Interviewer: What chemical problem does this site pose for a binder?

Designer: The target, an archaeal DsrH like protein, offers a largely hydrophobic surface in which methionines, branched side chains and a tyrosine lie beside acidic residues. A nanobody has to cover the greasy parts without stranding those charges away from water. Every structure here is a prediction, and each effect on binding is inferred from computed ratings of the interface, with nothing measured.

Interviewer: The target sequence is: MNGGELLDDSENTTRDVFLLTKPPKSDRAKICLRLAALSKNAILYLAGDGVYNLLGDAIEALPSARIFACKEDLEARGVQPGRIAETHCDFYDILVEEMMLDGNRIYTF

The starting nanobody is: QVQLAESGGGLVQPGGSLRLSCSASGGNFDIFLAGWYRQAPGKQRELVASILTVVRIYTNYADSVKGRFTISRDNVEKRVYLEMNNLKPEDTAVYYCNAHTNSGNYWGQGTQVTVSS

In silico complex, binder last:
Amino acid sequence: MNGGELLDDSENTTRDVFLLTKPPKSDRAKICLRLAALSKNAILYLAGDGVYNLLGDAIEALPSARIFACKEDLEARGVQPGRIAETHCDFYDILVEEMMLDGNRIYTF
Amino acid sequence: QVQLAESGGGLVQPGGSLRLSCSASGGNFDIFLAGWYRQAPGKQRELVASILTVVRIYTNYADSVKGRFTISRDNVEKRVYLEMNNLKPEDTAVYYCNAHTNSGNYWGQGTQVTVSS
């Protein structure tokens, strides 16, 4: 074990969890995507009208973030996830588990 | 500051029921995710049930409590409930309320549930 338990210090394992529910061009969506772009360990969850952000350019500028989109919300709005977003029928289970983990920072938009 | 207070715990026989309540106070805030956790002596704290209220109401349950427990919210009050039915000795634990709000993540002090003959 190199460096002991400190190799897993909180800053390197801290995840910034972003839940985005607002459509593109809204102030909330712009702020969300700007903050996600600054995060070293971002995961972005798109739900509700937030799935419309997959149609915009700004979300493609998040090279390090993982992106999840709610399958039901995509289907209801006729939005395709493309290659940049993972979709799961268990979207809300995954989201809740992520939000409830100790050490994660949670941002809701 | 948001403060959470649990109530409704107690001693109950196997097969019995309890209703836990969590009240949130302390200013102007929105709760978007609330949950109930439990911790038995010598065990890790575990998620029992959660309710998400941002886009739509979504509830989630631990496998061990599905069909027996129901989480709900009061749409007028800042209250979260856990209805516990068909209680078993393995449900014995301290139950904690958790709420994620726009101002932070908060925990209650816990309420004891004991299921014993």

Numbering runs sequentially along each chain, with no antibody scheme. How do the two meet at the outset?

Designer: In the nanobody's CDR1, F32 lies against target M99, I106 and T108, and L33 against V96, M99 and M100. Framework residues Y37 and L47 and CDR3's H100 also touch target M100. CDR2 covers target L19, T21, A47 and Y92, and its Y58 hydrogen bonds to target D93. This design is the current lead until a mutant outperforms it.

Interviewer: What does L33V do in CDR1?

Designer: Predicted affinity rises, making this the current lead. Valine keeps leucine's contacts with target M99 and M100 but gives up V96. Binder S50 now reaches target M100, and binder V55 trades target T21 for L19 and Y92. The shorter hydrophobic side chain may let the neighboring loop settle more comfortably.

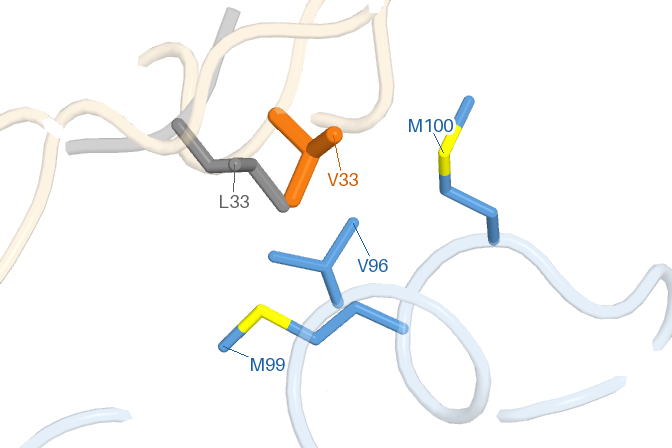
L33V beside target V96, M99 and M100, with the old side chain in gray, the new one in orange and target residues in blue. These views use one predicted model apiece and draw its polar contacts as dashes; the text goes by what most predictions agree on, which may be fewer bonds.

Interviewer: How about L52V+Y58G, both in CDR2?

Designer: The pair is predicted to be severely damaging, and no reliable binding pose emerges. In the current lead, L52 rests on target Y92 and V96, while Y58 lies against Y92 and D93 and hydrogen bonds to the latter. Shortening one side chain and deleting the other plausibly strips support from that helix, though this mutant cannot apportion the blame.

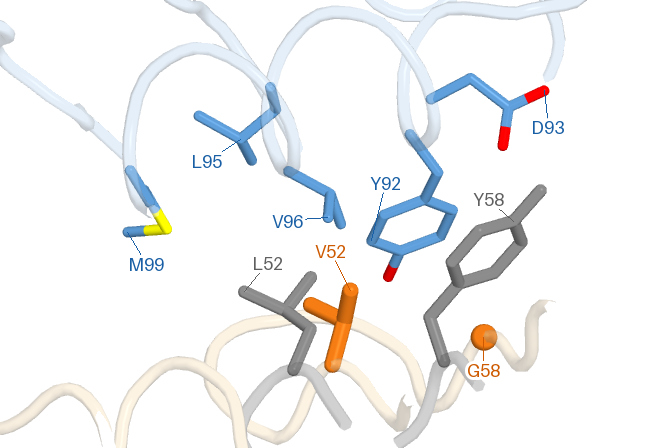
L52V+Y58G with target Y92, D93, L95, V96 and M99.

Interviewer: And F32W, a larger aromatic in CDR1?

Designer: Computed binding goes down. Tryptophan touches the same target residues as phenylalanine, M99, I106 and T108, while binder V55 loses target Y92. The extra bulk finds no new partner and may nudge the rest of the nanobody out of position.

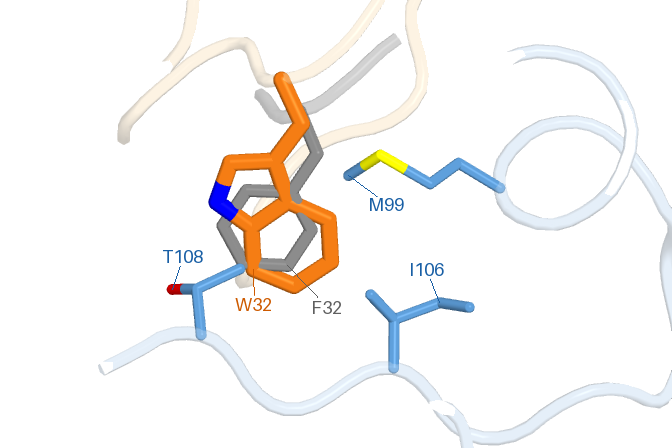
F32W with target M99, I106 and T108.

Interviewer: What happens with F32G+S50G, across CDR1 and CDR2?

Designer: That is expected to hurt badly, and the complex can no longer be placed with confidence. The mutations remove the ring that covers target M99, I106 and T108 and the serine that touches target M100. Lost packing and a floppier backbone could both contribute, and neither mutation can be singled out.

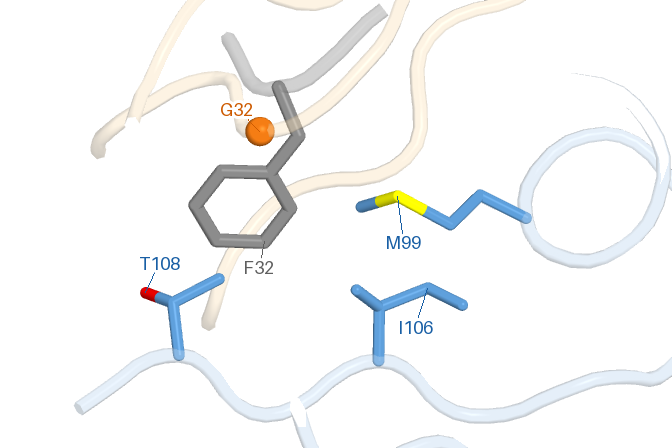
F32G, from the F32G+S50G mutant, with target M99, I106 and T108.

Interviewer: What about F32L?

Designer: It outperforms the current lead in silico and replaces it, so V33 and L32 go forward together. Leucine holds on to target I106 and T108 and releases M99, which binder L52 picks up. Binder H100 also gains target I106. I infer that a medium aliphatic side chain fits this patch better than a ring, leaving its neighbors room to approach.

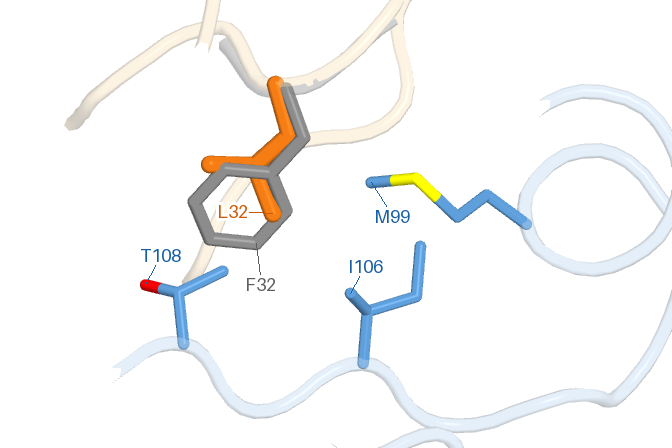
F32L with target M99, I106 and T108.

Interviewer: S50K puts a positive charge in CDR2. How does it fare?

Designer: Predicted affinity falls. Where serine touches only target M100, lysine adds V96 and a salt bridge to E97, and binder V33 regains target V96. But binder Y37 loses target M100, L52 loses target M99, and N60 loses a hydrogen bond to target D93. In this setting the new ion pair apparently fails to pay for the disturbance around it.

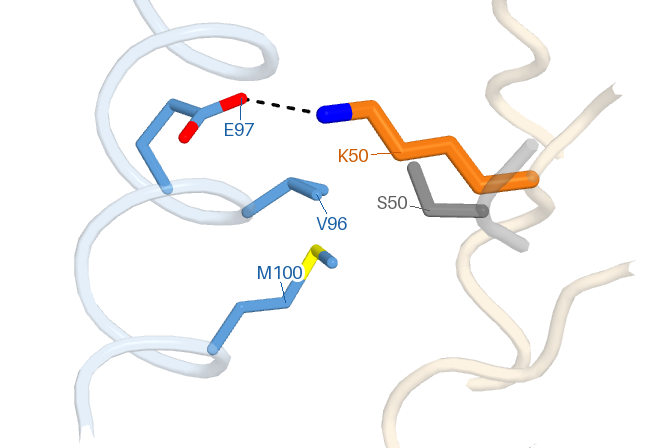
S50K with target V96, E97 and M100.

Interviewer: And S50G by itself?

Designer: It underperforms in silico. Glycine only grazes target V96 and M100, and binder L52 comes away from V96. The framework makes new contacts: Y37 hydrogen bonds to the backbone of target M100, L47 touches that methionine, and N60 meets target V96. These seem a poor substitute for a side chain at position 50.

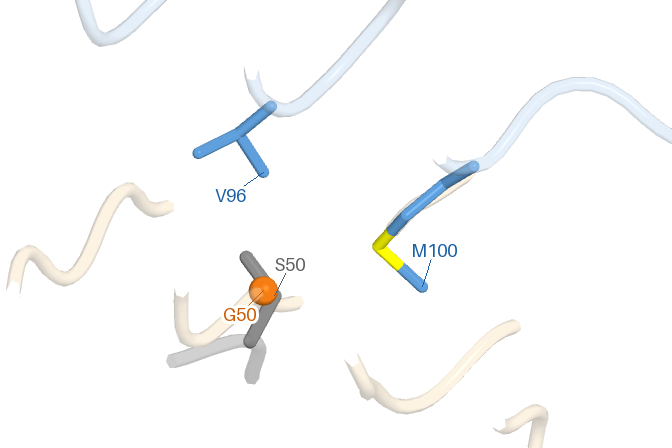
S50G with target V96 and M100.

Interviewer: Moving to CDR3, what does the binder's H100T do?

Designer: It is predicted to be damaging. Threonine preserves the hydrogen bond to the backbone of target M99, but leans on M99 in place of M100 and I106. Binder S50 also loses target M100, although V33, V55 and N98 gain contacts with target V96, A47 and M100, respectively. Histidine's ring probably spans this spot in a way that the short threonine cannot.

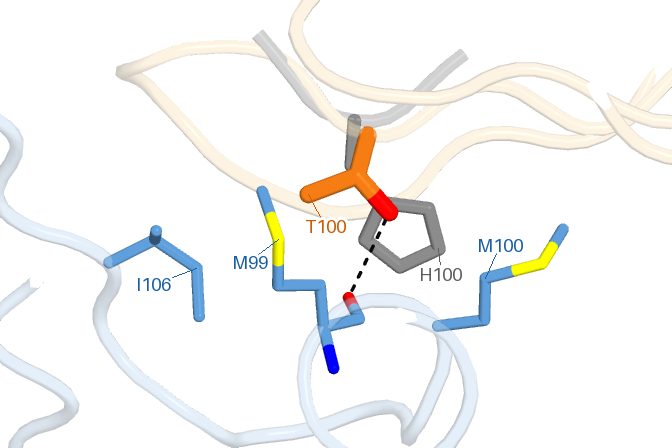
Binder H100T with target M99, M100 and I106.

Interviewer: What is the result for T53D in CDR2?

Designer: Computed binding drops sharply. Neither threonine nor aspartate makes a lasting contact with the target, so direct contacts do not explain it. Elsewhere, binder L32 loses target I106, S50 loses M100 and L52 loses M99, while binder V54 and V55 pick up target T21 and G48. The aspartate may reshape the loop, or its charge may be unwelcome near an acidic surface.

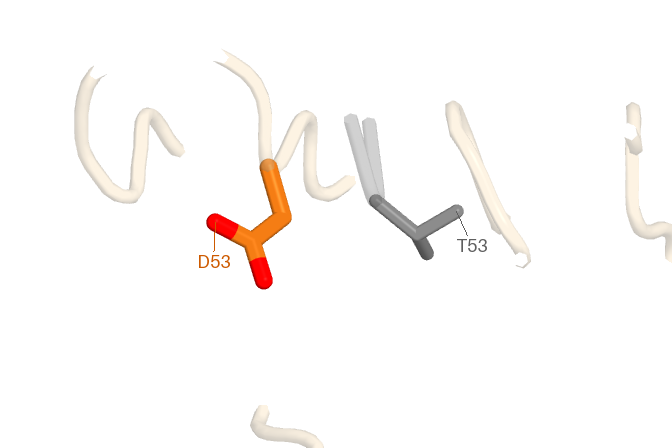
T53D, with no target residue near enough to be drawn.

Interviewer: How does Y58V+N105T compare, pairing CDR2 with CDR3?

Designer: Predicted affinity falls steeply. Valine still touches target Y92 but loses tyrosine's packing and hydrogen bond with D93. At binder position 105, a glancing contact with target D102 disappears. Binder L32, L52 and V55 also lose target I106, M99 and L19, while L47 gains M100. The tyrosine looks like the larger loss, but the pair does not prove that.

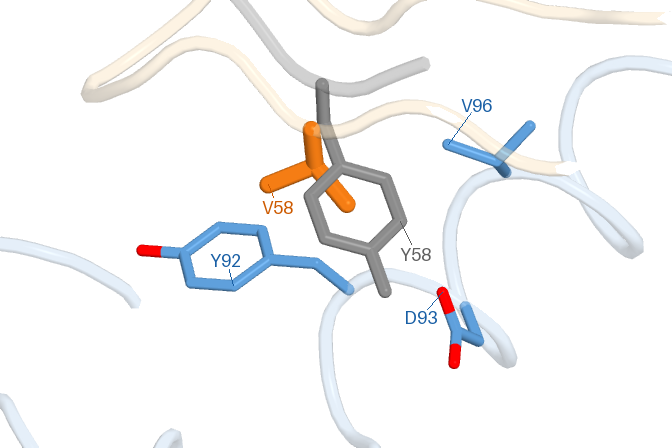
Y58V, from the Y58V+N105T mutant, with target Y92, D93 and V96.

Interviewer: And S50K+S103D, another pairing of those loops?

Designer: This mutant is expected to hurt. Lysine bridges to target E97 and touches V96, but lacks serine's contact with M100. Binder position 103 has no stable target partner as serine or aspartate. Binder V33 and Y58 gain target V96, yet Y37 loses target M100, and binder H100 loses both target I106 and its hydrogen bond to the M99 backbone. Adding the aspartate does not rescue the lysine.

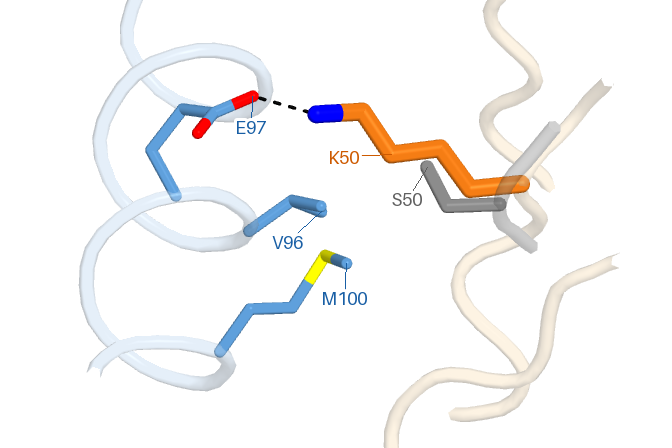
S50K, from the S50K+S103D mutant, with target V96, E97 and M100.

Interviewer: What about L32I+S50K, in CDR1 and CDR2?

Designer: The combination is predicted to be advantageous and becomes the current lead, carrying I32, V33 and K50. Isoleucine adds target M99 to leucine's I106 and T108. Lysine lies along target V96 and M100 and forms the E97 salt bridge, and binder Y58 gains V96. In exchange, binder L52 loses target M99, N60 loses its hydrogen bond to D93, and binder H100 loses target I106.

Since S50K alone underperforms, isoleucine makes the difference when lysine is present, perhaps by covering M99 as L52 leaves it. There is no mutant with L32I alone, so what lysine adds remains open.

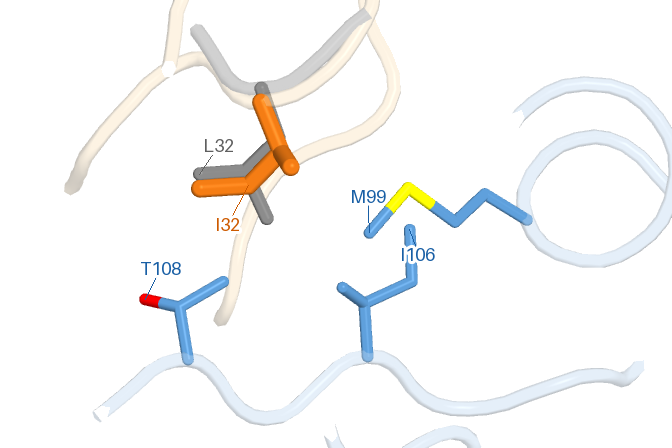
L32I, from the L32I+S50K mutant, with target M99, I106 and T108.

Interviewer: Back in CDR3, how does the binder's H100Y do?

Designer: Computed binding goes down. Tyrosine touches target M100, as histidine does, and adds a hydrogen bond to its backbone, so the contacts leave the decline unexplained. With the smaller threonine also underperforming, histidine may simply have the most suitable size and polarity of the three.

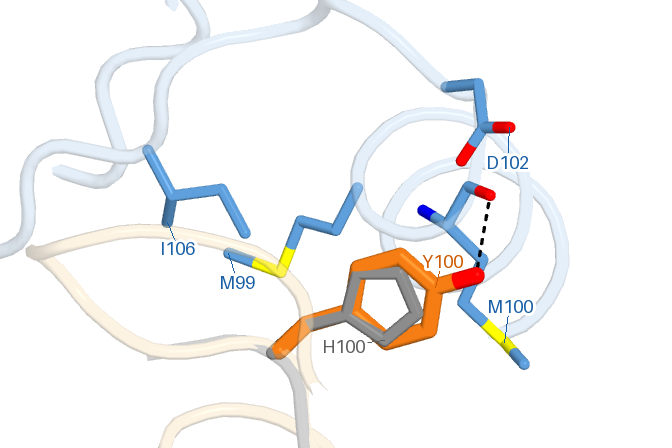
Binder H100Y with target M99, M100, D102 and I106.

Interviewer: What comes of I32L+L52W?

Designer: It underperforms by a wide margin in silico. Tryptophan extends L52's contacts from target Y92 and V96 to L95 and M99. However, leucine at 32 retains only target I106, dropping M99 and T108, and binder V55 loses target Y92. The big ring may prop the surfaces apart, but leucine at 32 already fares poorly alongside K50, so tryptophan cannot take all the blame.

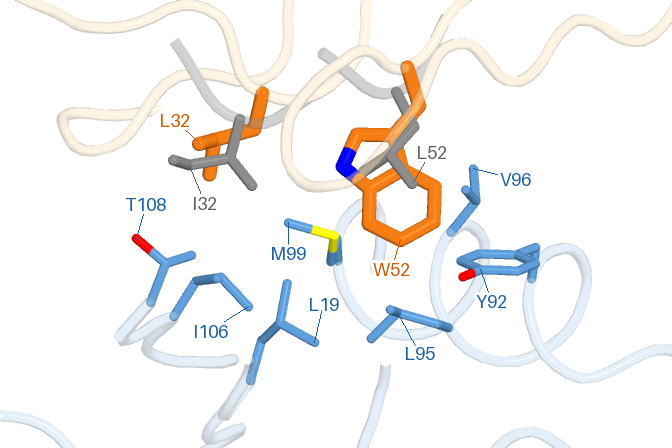
I32L+L52W with target L19, Y92, L95, V96, M99, I106 and T108.

Interviewer: And L52V alone?

Designer: It is predicted to be highly damaging, leaving no trustworthy pose. Leucine bridges target Y92 and V96, and valine, though also hydrophobic, is presumably too short for that. This mutation could be enough to account for the L52V+Y58G result, although the background differs.

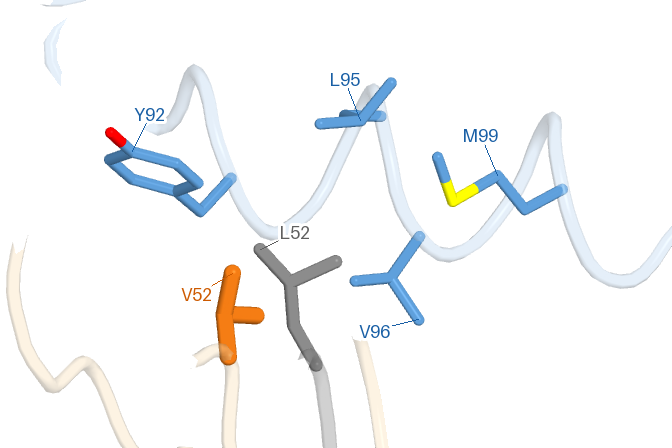
L52V with target Y92, L95, V96 and M99.

Interviewer: What does Y58N do in the same loop?

Designer: Predicted affinity falls a long way. Asparagine keeps the hydrogen bond to target D93 and the contact with Y92, but loses the ring's packing against D93 and V96. That suggests the hydrogen bond is insufficient without the broad aromatic surface, which fits the poor showing of the pairs containing glycine or valine here.

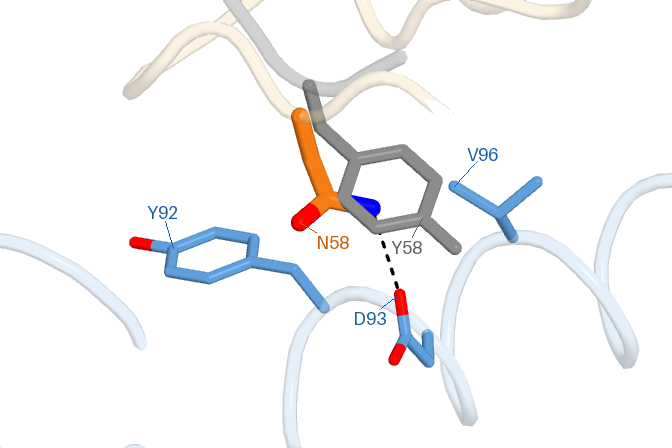
Y58N with target Y92, D93 and V96.

Interviewer: How about R56F, also in CDR2?

Designer: It is expected to hurt. Arginine both rests on target Y92 and forms a salt bridge with E72. Phenylalanine keeps the tyrosine contact but cannot pair with the acid, and binder V55 slips off Y92. The missing charge is a likely cause.

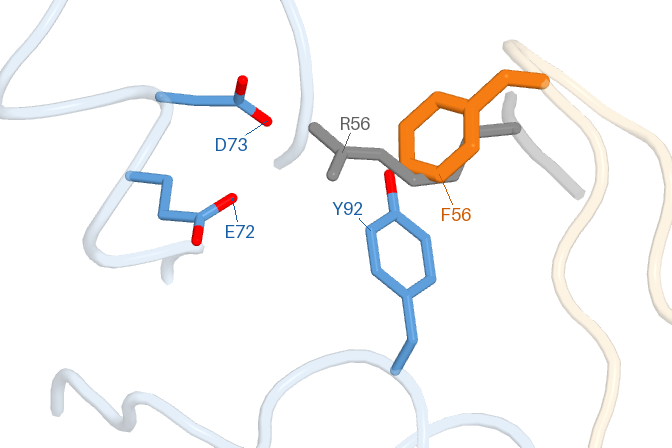
R56F with target E72, D73 and Y92.

Interviewer: And V33K in CDR1?

Designer: Computed binding goes down heavily, and no dependable pose is found. In the current lead, valine nestles among target V96, M99 and M100. Lysine would bring a long, charged side chain into that hydrophobic cluster, probably at a high cost in crowding and lost hydration.

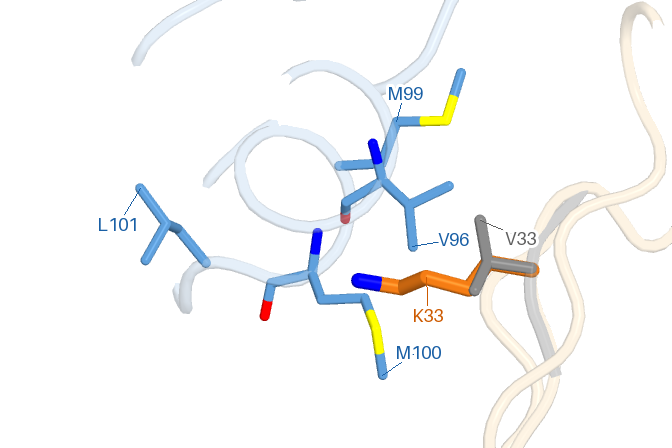
V33K, laid onto the earlier design's pose, with target V96, M99, M100 and L101.

Interviewer: What happens with R56L?

Designer: This mutant underperforms in silico. Leucine maintains the contact with target Y92, but the salt bridge to E72 is gone. An aromatic and an aliphatic replacement share that loss and both fall short, which strengthens the inference that the ion pair matters.

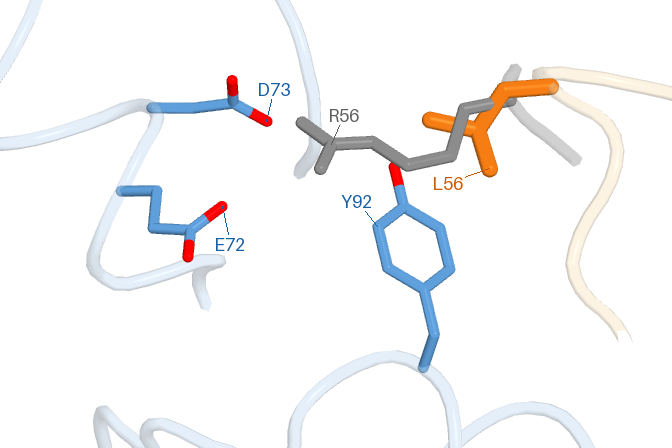
R56L with target E72, D73 and Y92.

Interviewer: Which design comes out best overall?

Designer: The one carrying F32I+L33V+S50K. Its predicted binding is far better than that of the starting nanobody, and its interface is modelled with confidence. Its sequence is: QVQLAESGGGLVQPGGSLRLSCSASGGNFDIIVAGWYRQAPGKQRELVAKILTVVRIYTNYADSVKGRFTISRDNVEKRVYLEMNNLKPEDTAVYYCNAHTNSGNYWGQGTQVTVSS

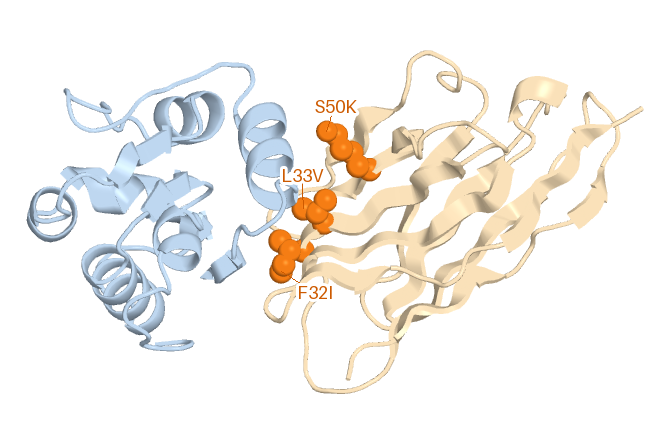
The whole final complex, with the target in pale blue, the binder in pale orange and the side chains that differ from the start as orange spheres.

Interviewer: So what does this target want from a binder?

Designer: The predictions favor closely fitted hydrophobic side chains along the target helix from Y92 to M100 and the strand beside it. That means isoleucine at binder position 32 for target M99, I106 and T108, a compact valine at 33 for V96, M99 and M100, and leucine's reach at 52 for Y92 and V96. Binder Y58 supplies a ring as well as a hydrogen bond to target D93, V55 covers target L19 and Y92, and histidine is preferred at binder position 100.

They also favor positive charges that meet target acids: binder R56 with E72, and K50 with E97, though that lysine comes out ahead only together with I32. They disfavor lysine in the hydrophobic cluster at 33, aspartate at 53, smaller side chains at 52 or 58, glycine at 50 and tryptophan at 32. An added contact or hydrogen bond is no guarantee of better predicted binding, so each has to be weighed against what the neighboring residues lose.